This site on a DinB family protein from Micrococcales posed a mixed chemical problem: aromatic rings, which favor nonpolar cover, lay among histidines and acidic side chains, which need polar partners or water. The binder, a nanobody, had to accommodate both. All structures and binding verdicts here came from computation, and none from experiment.

Target sequence, possibly a single domain: MERTDAATLVYVSYGWRDFGTGHLDEVCDECGFDSRCAEFDVDLRTAIAALCHLAGDSRAGSRPEPGTWSADEYVAHCLDQVGEAISVIDNGRPEPKAVVSGLEDADHQVKSLLSRVAGTDSHRQIDVGGPFPASPAWMLAHLLHDLEHHVLDIRRGYAKLGLERVAGRTIER

Starting nanobody: DVQLVESGGGLVQPGGSLRLSCAASESSFGLYDYAWYRQGPGEQRELVAVISSRGSTNYADSVKGRFTISRDNAKNMVYLLMSNLRPEDTAVYYCNRFPYGPWGQGTQVTVSS

Modelled complex:
Amino acid sequence: MERTDAATLVYVSYGWRDFGTGHLDEVCDECGFDSRCAEFDVDLRTAIAALCHLAGDSRAGSRPEPGTWSADEYVAHCLDQVGEAISVIDNGRPEPKAVVSGLEDADHQVKSLLSRVAGTDSHRQIDVGGPFPASPAWMLAHLLHDLEHHVLDIRRGYAKLGLERVAGRTIER
Amino acid sequence: DVQLVESGGGLVQPGGSLRLSCAASESSFGLYDYAWYRQGPGEQRELVAVISSRGSTNYADSVKGRFTISRDNAKNMVYLLMSNLRPEDTAVYYCNRFPYGPWGQGTQVTVSS
């Protein structure tokens, strides 16, 4: 092949890779997330603050189209994921899930979780009693990716709602 | 609580193909990632494949190029297309709402002459 093999391949991937460290890092070709670049204590709190800002919009209850979700639905999912991460990191199991009563509470609980992890081996294997070995670092990376990805999803959804309203007003006269 | 129900397992000869299905019972299916795991006789369970809510995929090295995970958000379905099956692929296959659950009761795949 006269060109590099990479020139003929298109990858759309989200996954975990070992970059020679012996630990898995999460990467996403869609949004550009790369856990090697993460500063968890800043980035998680920044993502939660962005979600909080986005949740205050009057459009938060509207799905932009049938195959997507509203900002409120994305936020509920994100709170669920925060609770799961806390429970797995603290207790080695996903249930009972930590109760996270809103984005302000999520910020508080994530700050506390980060303090607890900072004093430990963040790459220790968590025995969740099941088939997927994990570590606190992996769980935090996975959580961060989910939050940042959904910030983008919500922003995209709001943009679609703006375009749809403009088109509808123009047409409906 | 979400319920996951696997189907499509069975007996197949080496080199054969099989498609597993996982039906999920939740309206927010499209927001979650799903995975297939397997557990062979006398073995620990292992991750086989993951599909993100946006359709990105990741595979165990042992199945890359032979297995394909997919999803249909309109039907709340996750699939595993298994091709070029080998005796070592014999296992109970489990669907899972990634990363930790819930997960289904499993479906048996047996690859034998």

Residues are numbered sequentially along each chain, without an antibody numbering scheme. A script chose the replacements, and each mutant was built on and compared with the baseline, the best design up to that point.

## Mutant 1: positions 32 and 54

The binder's Tyr32 (CDR1) was changed to His and Arg54 (CDR2) to Gly. The tyrosine had rested on target His77 and hydrogen-bonded to Asp80, while the arginine had formed salt bridges with target Glu30 and Asp153. Against the baseline, the mutant was predicted to bind far worse. No reliable pose emerged. Removing a positive charge from an acidic patch was a plausible cause, though His32 may have contributed.

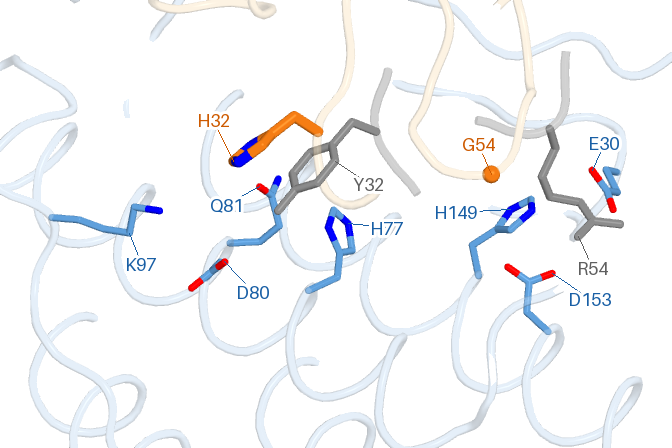
Arg54 to Gly and Tyr32 to His near target Glu30, His77, Asp80 and Asp153, with old side chains gray, new ones orange and target residues blue. Dashes in these pictures mark polar contacts in a single prediction; only those that persist from model to model count as bonds in the text.

## Mutant 2: positions 33 and 54

Binder Asp33 (CDR1), which hydrogen-bonded to target Tyr14, became Glu, and Arg54, the partner of target Glu30 and Asp153, became Pro. With these replacements, predicted affinity fell sharply. The complex could not be modelled with confidence. Proline offers no charge and restricts the backbone, while the longer glutamate may have overshot Tyr14.

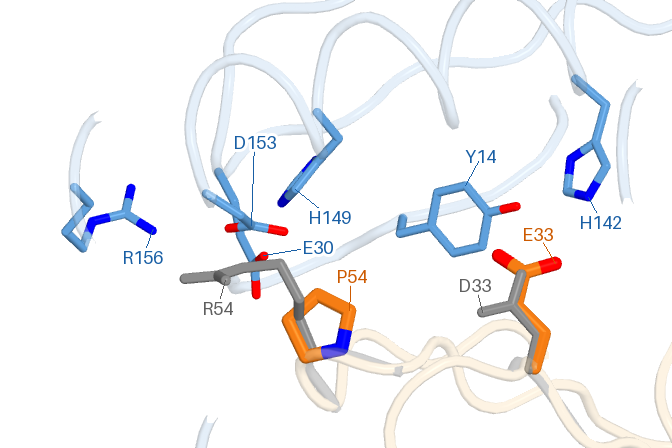
Arg54 to Pro and Asp33 to Glu, laid onto the earlier design's pose, near target Tyr14, Glu30 and Asp153.

## Mutant 3: positions 33 and 98

Binder Asp33, bonded to target Tyr14, was changed to Thr, and Phe98 (CDR3) to Pro. The phenylalanine had nestled among target Trp16, Phe132, Trp138 and His142. The resulting interface was predicted to be less stable. Thr33 kept the hydrogen bond, but the pose moved, and Pro98 touched target Trp16, Pro131 and Phe132 without reaching Trp138 or His142. Its small ring probably filled this aromatic cluster less well.

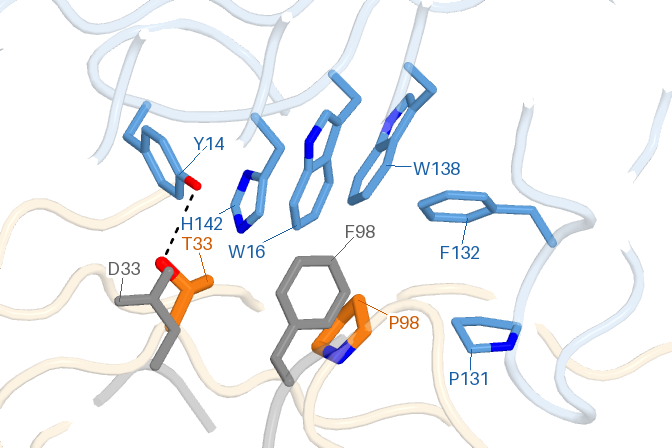
Phe98 to Pro and Asp33 to Thr beside target Tyr14, Trp16, Phe132 and Trp138.

## Mutant 4: positions 50 and 101

Binder Val50 (CDR2), lying against target Trp16, became Leu, and Gly101 (CDR3), which had no steady contact, became Ala. When these entered the baseline, modelled binding declined. Leu50 reached target Tyr14 as well as Trp16, and Ala101 grazed Pro94. However, hydrogen bonds from the binder's Leu31 backbone to target His77 and from binder Ser56 to target Glu30 disappeared, perhaps outweighing the added packing.

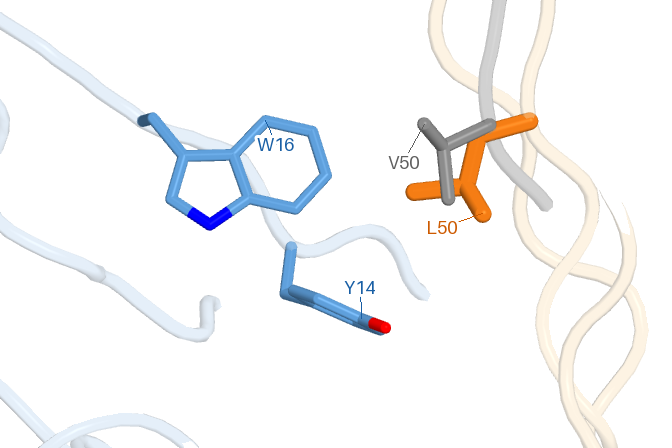
Val50 to Leu beside target Tyr14 and Trp16.

## Mutant 5: positions 32 and 33

The binder's Tyr32 was changed to Leu and Asp33 to Ala; they had hydrogen-bonded to target Asp80 and Tyr14, respectively. Binding was expected to decrease greatly relative to the baseline. No dependable pose was found. Neither new side chain can form a hydrogen bond, so CDR1 may have lost the polar contacts that positioned it.

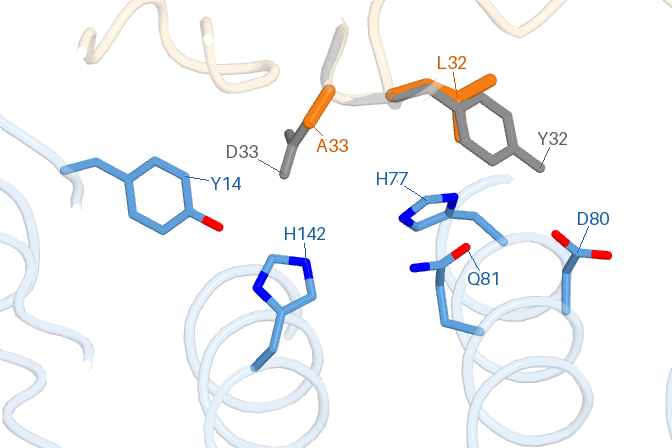
Tyr32 to Leu and Asp33 to Ala, laid onto the earlier design's pose, near target Tyr14, His77 and Asp80.

## Mutant 6: positions 54 and 98

This mutant changed binder Arg54 to Ser and Phe98 to Leu, at the target's Glu30 acidic patch and Trp16 aromatic cluster, respectively. Predicted binding went down steeply, and the nanobody's placement was uncertain. Serine cannot form a salt bridge and leucine lacks a flat ring, so either contact region could have suffered.

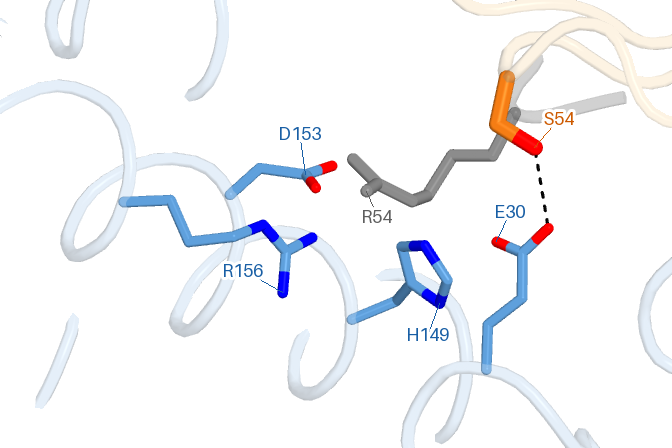
Arg54 to Ser near target Glu30, His149, Asp153 and Arg156.

## Mutant 7: positions 57 and 100

Binder Thr57 (CDR2), which brushed target Ser13 and Tyr14, became Met. Tyr100 (CDR3), packed against target Val88, Pro94, Val128 and Met139, became Ile. Versus the baseline, this mutant was predicted to bind better, and both replacements were carried forward.

The pose shifted: Ile100 settled against target Val128, Trp138 and Met139, and the binder's framework Arg45 hydrogen-bonded to the backbone of target Gly129. Met57 only grazed target Val12. A compact aliphatic side chain may have suited the nonpolar patch better than tyrosine, although neither replacement was tested alone.

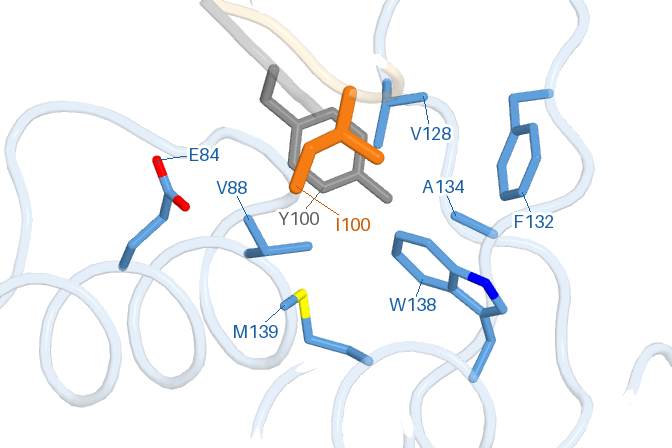
Tyr100 to Ile among target Val88, Val128, Trp138 and Met139.

## Mutant 8: positions 33 and 100

Binder Asp33, still bonded to target Tyr14, was changed to Met, and Ile100, against target Val128, Trp138 and Met139, to Phe. With this pair, computed affinity fell. The pose moved again, and Met33 packed on target Tyr14 and His142 without the hydrogen bond. Phe100 left target Trp138 and spread toward Glu84, Val88 and Pro94, much as the original tyrosine had lain. The lost bond or the returning ring could explain the decline.

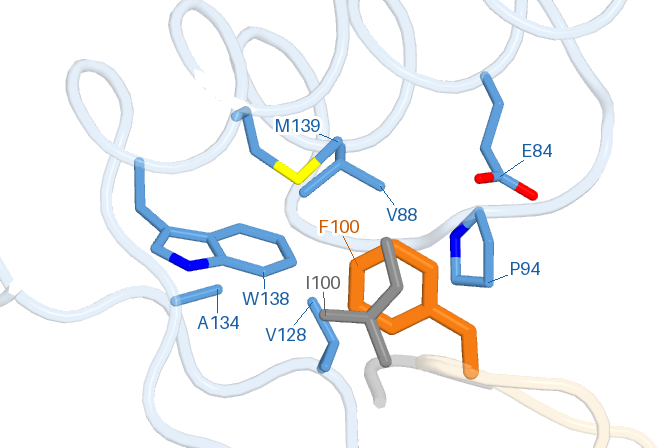
Ile100 to Phe among target Glu84, Val88, Pro94, Val128 and Met139.

## Mutant 9: positions 27 and 28

In the binder's CDR1, Ser27 became Thr and Ser28 became Gly. Both had skimmed target Trp69, and Ser28 also His77. The modelled interface was about as stable as before, and the baseline was retained. Thr27 made no lasting contact and Gly28 still brushed Trp69, suggesting that these peripheral positions contributed little.

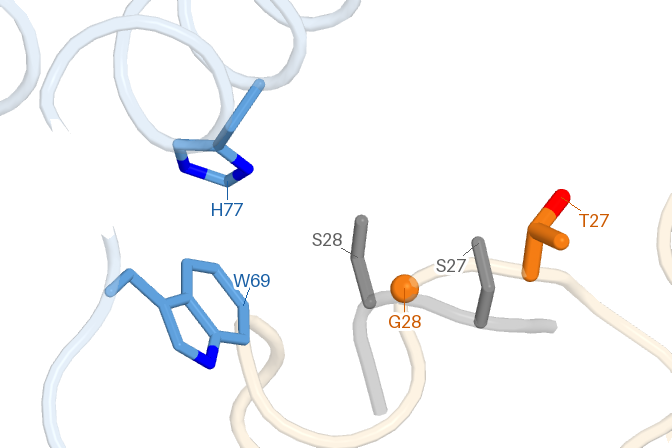
Ser28 to Gly and Ser27 to Thr near target Trp69 and His77.

## Mutant 10: positions 33 and 101

Binder Asp33, the partner of target Tyr14, was changed to Arg, and Gly101, now lightly touching target Glu84 and Pro94, to Ala. When these were introduced, predicted binding declined severely. No trustworthy pose remained. A long cation may have fitted poorly in place of a short acid, but Ala101 had also appeared in an earlier unfavorable mutant.

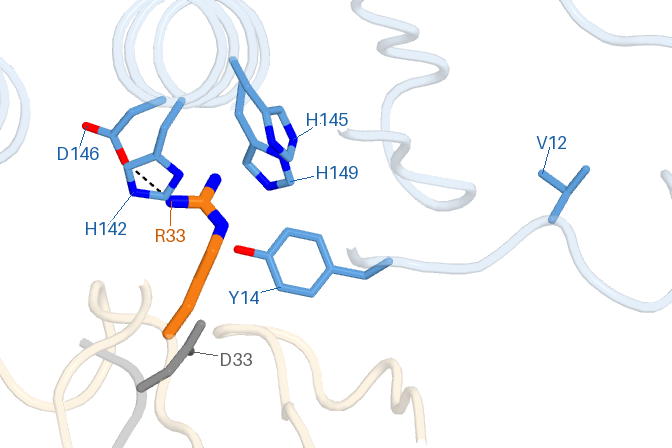
Asp33 to Arg near target Tyr14, His142, Asp146 and His149.

## Mutant 11: positions 28 and 54

Binder Ser28, at the edge of target Trp69 and His77, became Ile, and Arg54, still salt-bridged to target Glu30, became Pro. Binding was expected to drop far below the baseline's. The model gave no firm placement. Since position 28 had seemed tolerant, the lost salt bridge was the likelier cause, though tolerating glycine does not guarantee room for isoleucine.

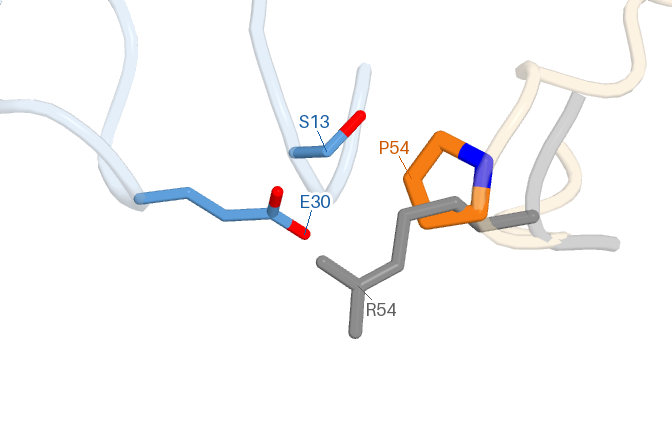
Arg54 to Pro near target Ser13 and Glu30.

## Mutant 12: positions 54 and 100

The binder's Arg54 was changed to Gly and Ile100 to Phe; they had engaged target Glu30 and the patch around target Val128, respectively. Computed binding went down by a wide margin. In a shifted pose, Gly54 merely skimmed target Val12, Ser13 and Tyr14, while Phe100 made the same contacts as in mutant 8. The steeper fall here pointed toward the missing salt bridge.

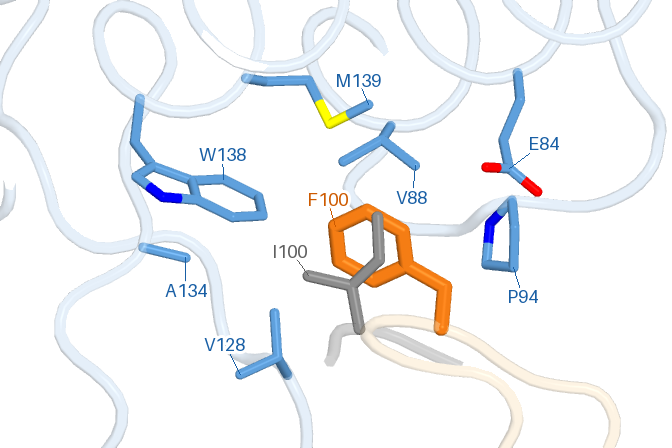
Ile100 to Phe beside target Val88, Pro94, Val128, Trp138 and Met139.

## Mutant 13: positions 50 and 97

Binder Val50, by now resting on target Val12, became Trp, and Arg97 (CDR3), salt-bridged to target Glu84, became His. Compared with the baseline, the mutant was predicted to bind far better, and it became the new baseline.

Trp50 packed on target Tyr14, while His97 barely reached Glu84. Elsewhere, binder Leu31, Phe98 and Pro99 gained contacts with target Glu73, Phe132 and His142, respectively. Leu50 had also reached Tyr14, so any benefit probably depended on the indole's broad face. His97 may have helped CDR3 settle despite the lost salt bridge.

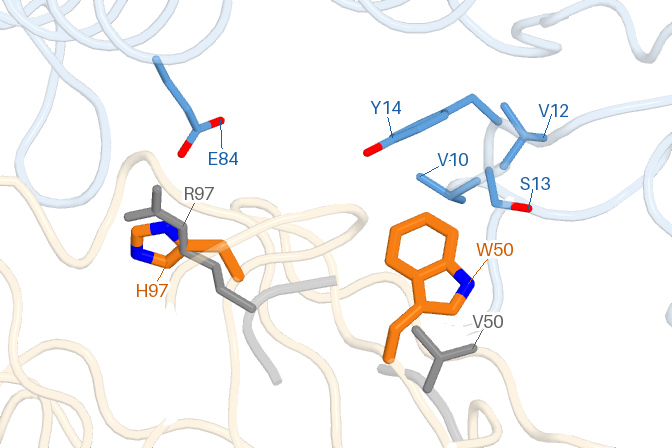
Val50 to Trp and Arg97 to His near target Val12, Tyr14 and Glu84.

## Mutant 14: positions 30 and 56

Binder Gly30 (CDR1), just touching target Trp69, was changed to Glu, and Ser56 (CDR2), just touching target Val12, to Met. With them, predicted affinity fell heavily. Yet Glu30 of the binder formed a salt bridge with target Arg63 and a hydrogen bond with Trp69, and Met56 packed on target Val12 and Ser13. These added contacts did not explain the result.

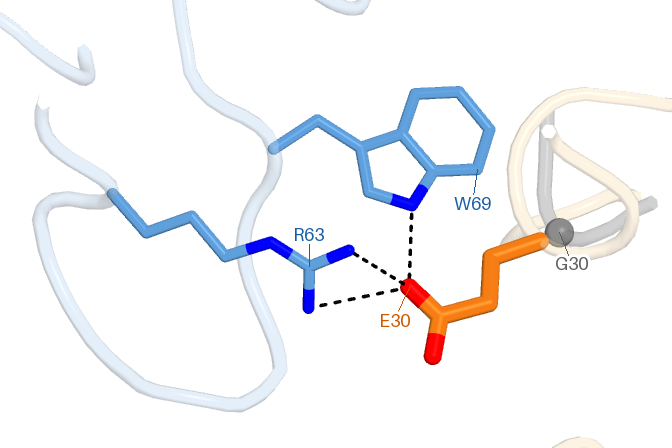
Gly30 to Glu beside target Arg63 and Trp69.

## Mutant 15: positions 30 and 50

Binder Gly30, beside target Trp69, became Ser, and Trp50, against target Tyr14, reverted to Val. The interface was predicted to be much less stable. Ser30 hydrogen-bonded to Trp69, but Val50 fell back to target Val12, and binder Leu31 and Ile100 lost target Glu73 and Met139, respectively. This fitted a role for the tryptophan, although losing glycine was an equally live explanation.

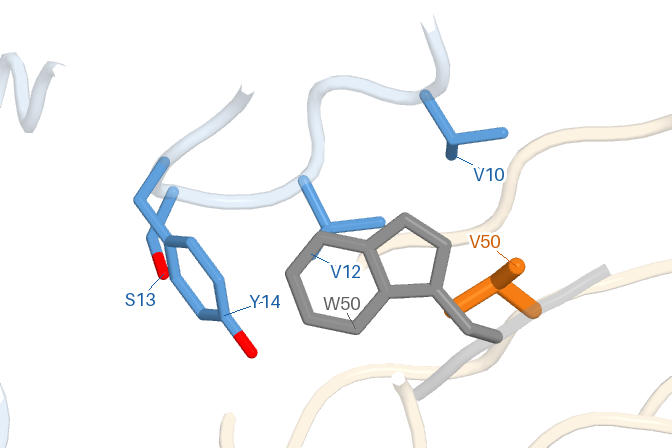
Trp50 to Val near target Val12 and Tyr14.

## Mutant 16: positions 30 and 33

The binder's Gly30 was changed to Phe and Asp33 to Ser; their contacts had been target Trp69 and Tyr14, respectively. When both were introduced, modelled binding declined markedly. Phe30 packed on Trp69, but Ser33 held no steady contact and binder Leu31 lost target Glu73. Acidic, small polar and aromatic residues at position 30 had now all accompanied large losses, hinting that the loop needed glycine's backbone freedom.

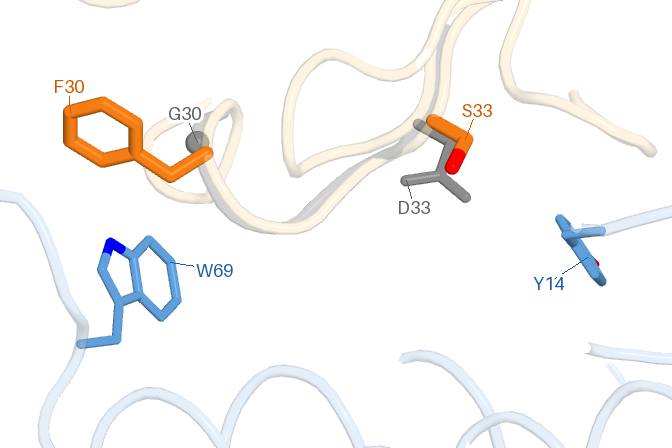
Gly30 to Phe and Asp33 to Ser near target Trp69 and Tyr14.

## Mutant 17: positions 32 and 99

Binder Tyr32, lying on target His77, became Ser, and Pro99 (CDR3), enclosed by target Trp16, Phe132, Trp138 and His142, became Phe. Binding was expected to decrease drastically. No convincing pose was obtained. Serine probably left His77 uncovered, while phenylalanine may have crowded the cluster and removed proline's constraint on the loop.

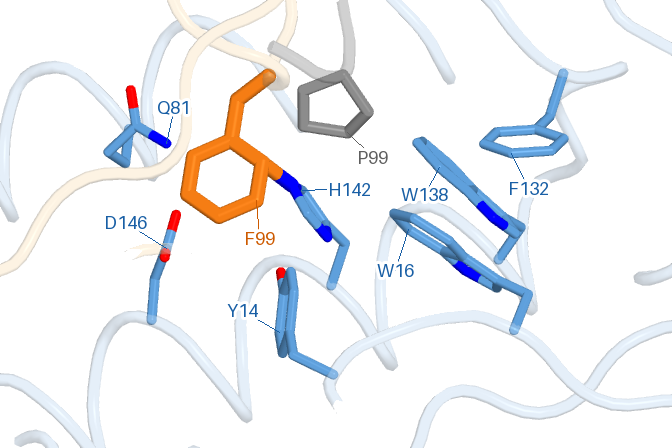
Pro99 to Phe among target Trp16, Phe132, Trp138 and His142.

## Mutant 18: positions 31 and 98

Binder Leu31 (CDR1), packed against target Trp69, Glu73, Tyr74 and His77, was changed to Gln. Phe98, against target Tyr14, Trp16 and Phe132, was changed to Met. Predicted binding went down a long way, and the pose could not be established. A polar amide and a flexible thioether were probably poor substitutes against these ring-lined surfaces.

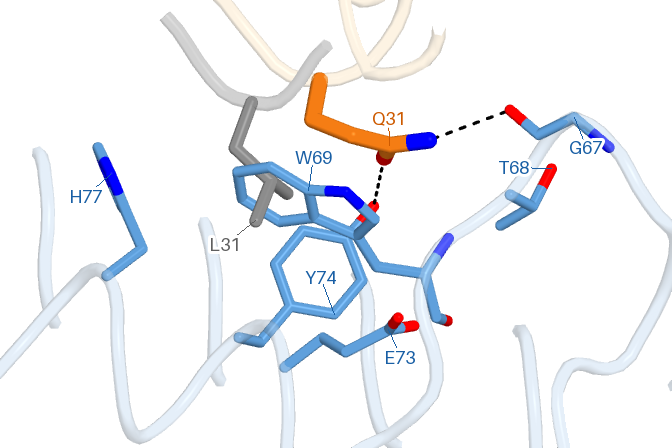
Leu31 to Gln near target Trp69, Glu73, Tyr74 and His77.

## What the predictions favored

The best design was mutant 13, which carried Val50 to Trp, Thr57 to Met, Arg97 to His and Tyr100 to Ile. It had a confidently modelled interface and was predicted to bind far better than the start.

Final nanobody: DVQLVESGGGLVQPGGSLRLSCAASESSFGLYDYAWYRQGPGEQRELVAWISSRGSMNYADSVKGRFTISRDNAKNMVYLLMSNLRPEDTAVYYCNHFPIGPWGQGTQVTVSS

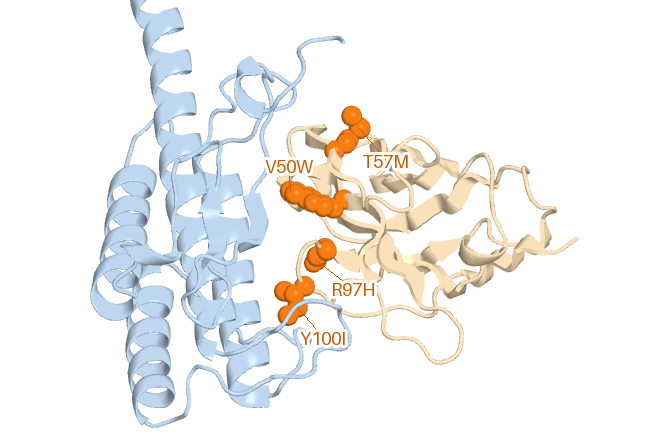
The final complex, with the target pale blue, the binder pale orange and side chains that differ from the start as orange spheres.

The predictions favored close nonpolar cover of the target's rings. Binder Phe98 and Pro99 occupied the cluster around target Trp16, Phe132 and Trp138, Trp50 covered target Tyr14, and Leu31 and Tyr32 met the region around target His77. At binder position 100, compact isoleucine was preferred beside target Val88, Val128 and Met139. The framework also contributed, with binder Tyr37 on target Pro131 and Phe132, and binder Arg45 and Trp103 hydrogen-bonded to the backbone of target Gly129 and Val128.

Among polar contacts, the predictions favored a long cation at binder position 54 for target Glu30 and a short acid at 33 for target Tyr14, whereas the salt bridge from position 97 appeared dispensable. Because replacements always came in pairs, each of these assignments remained an inference. The changes to avoid, on this computed evidence, were replacing binder Arg54 or Asp33, removing the rings at 32, 50 or 98, placing an aromatic at 99 or 100, making 31 polar, and adding a side chain at Gly30, even one that made new contacts.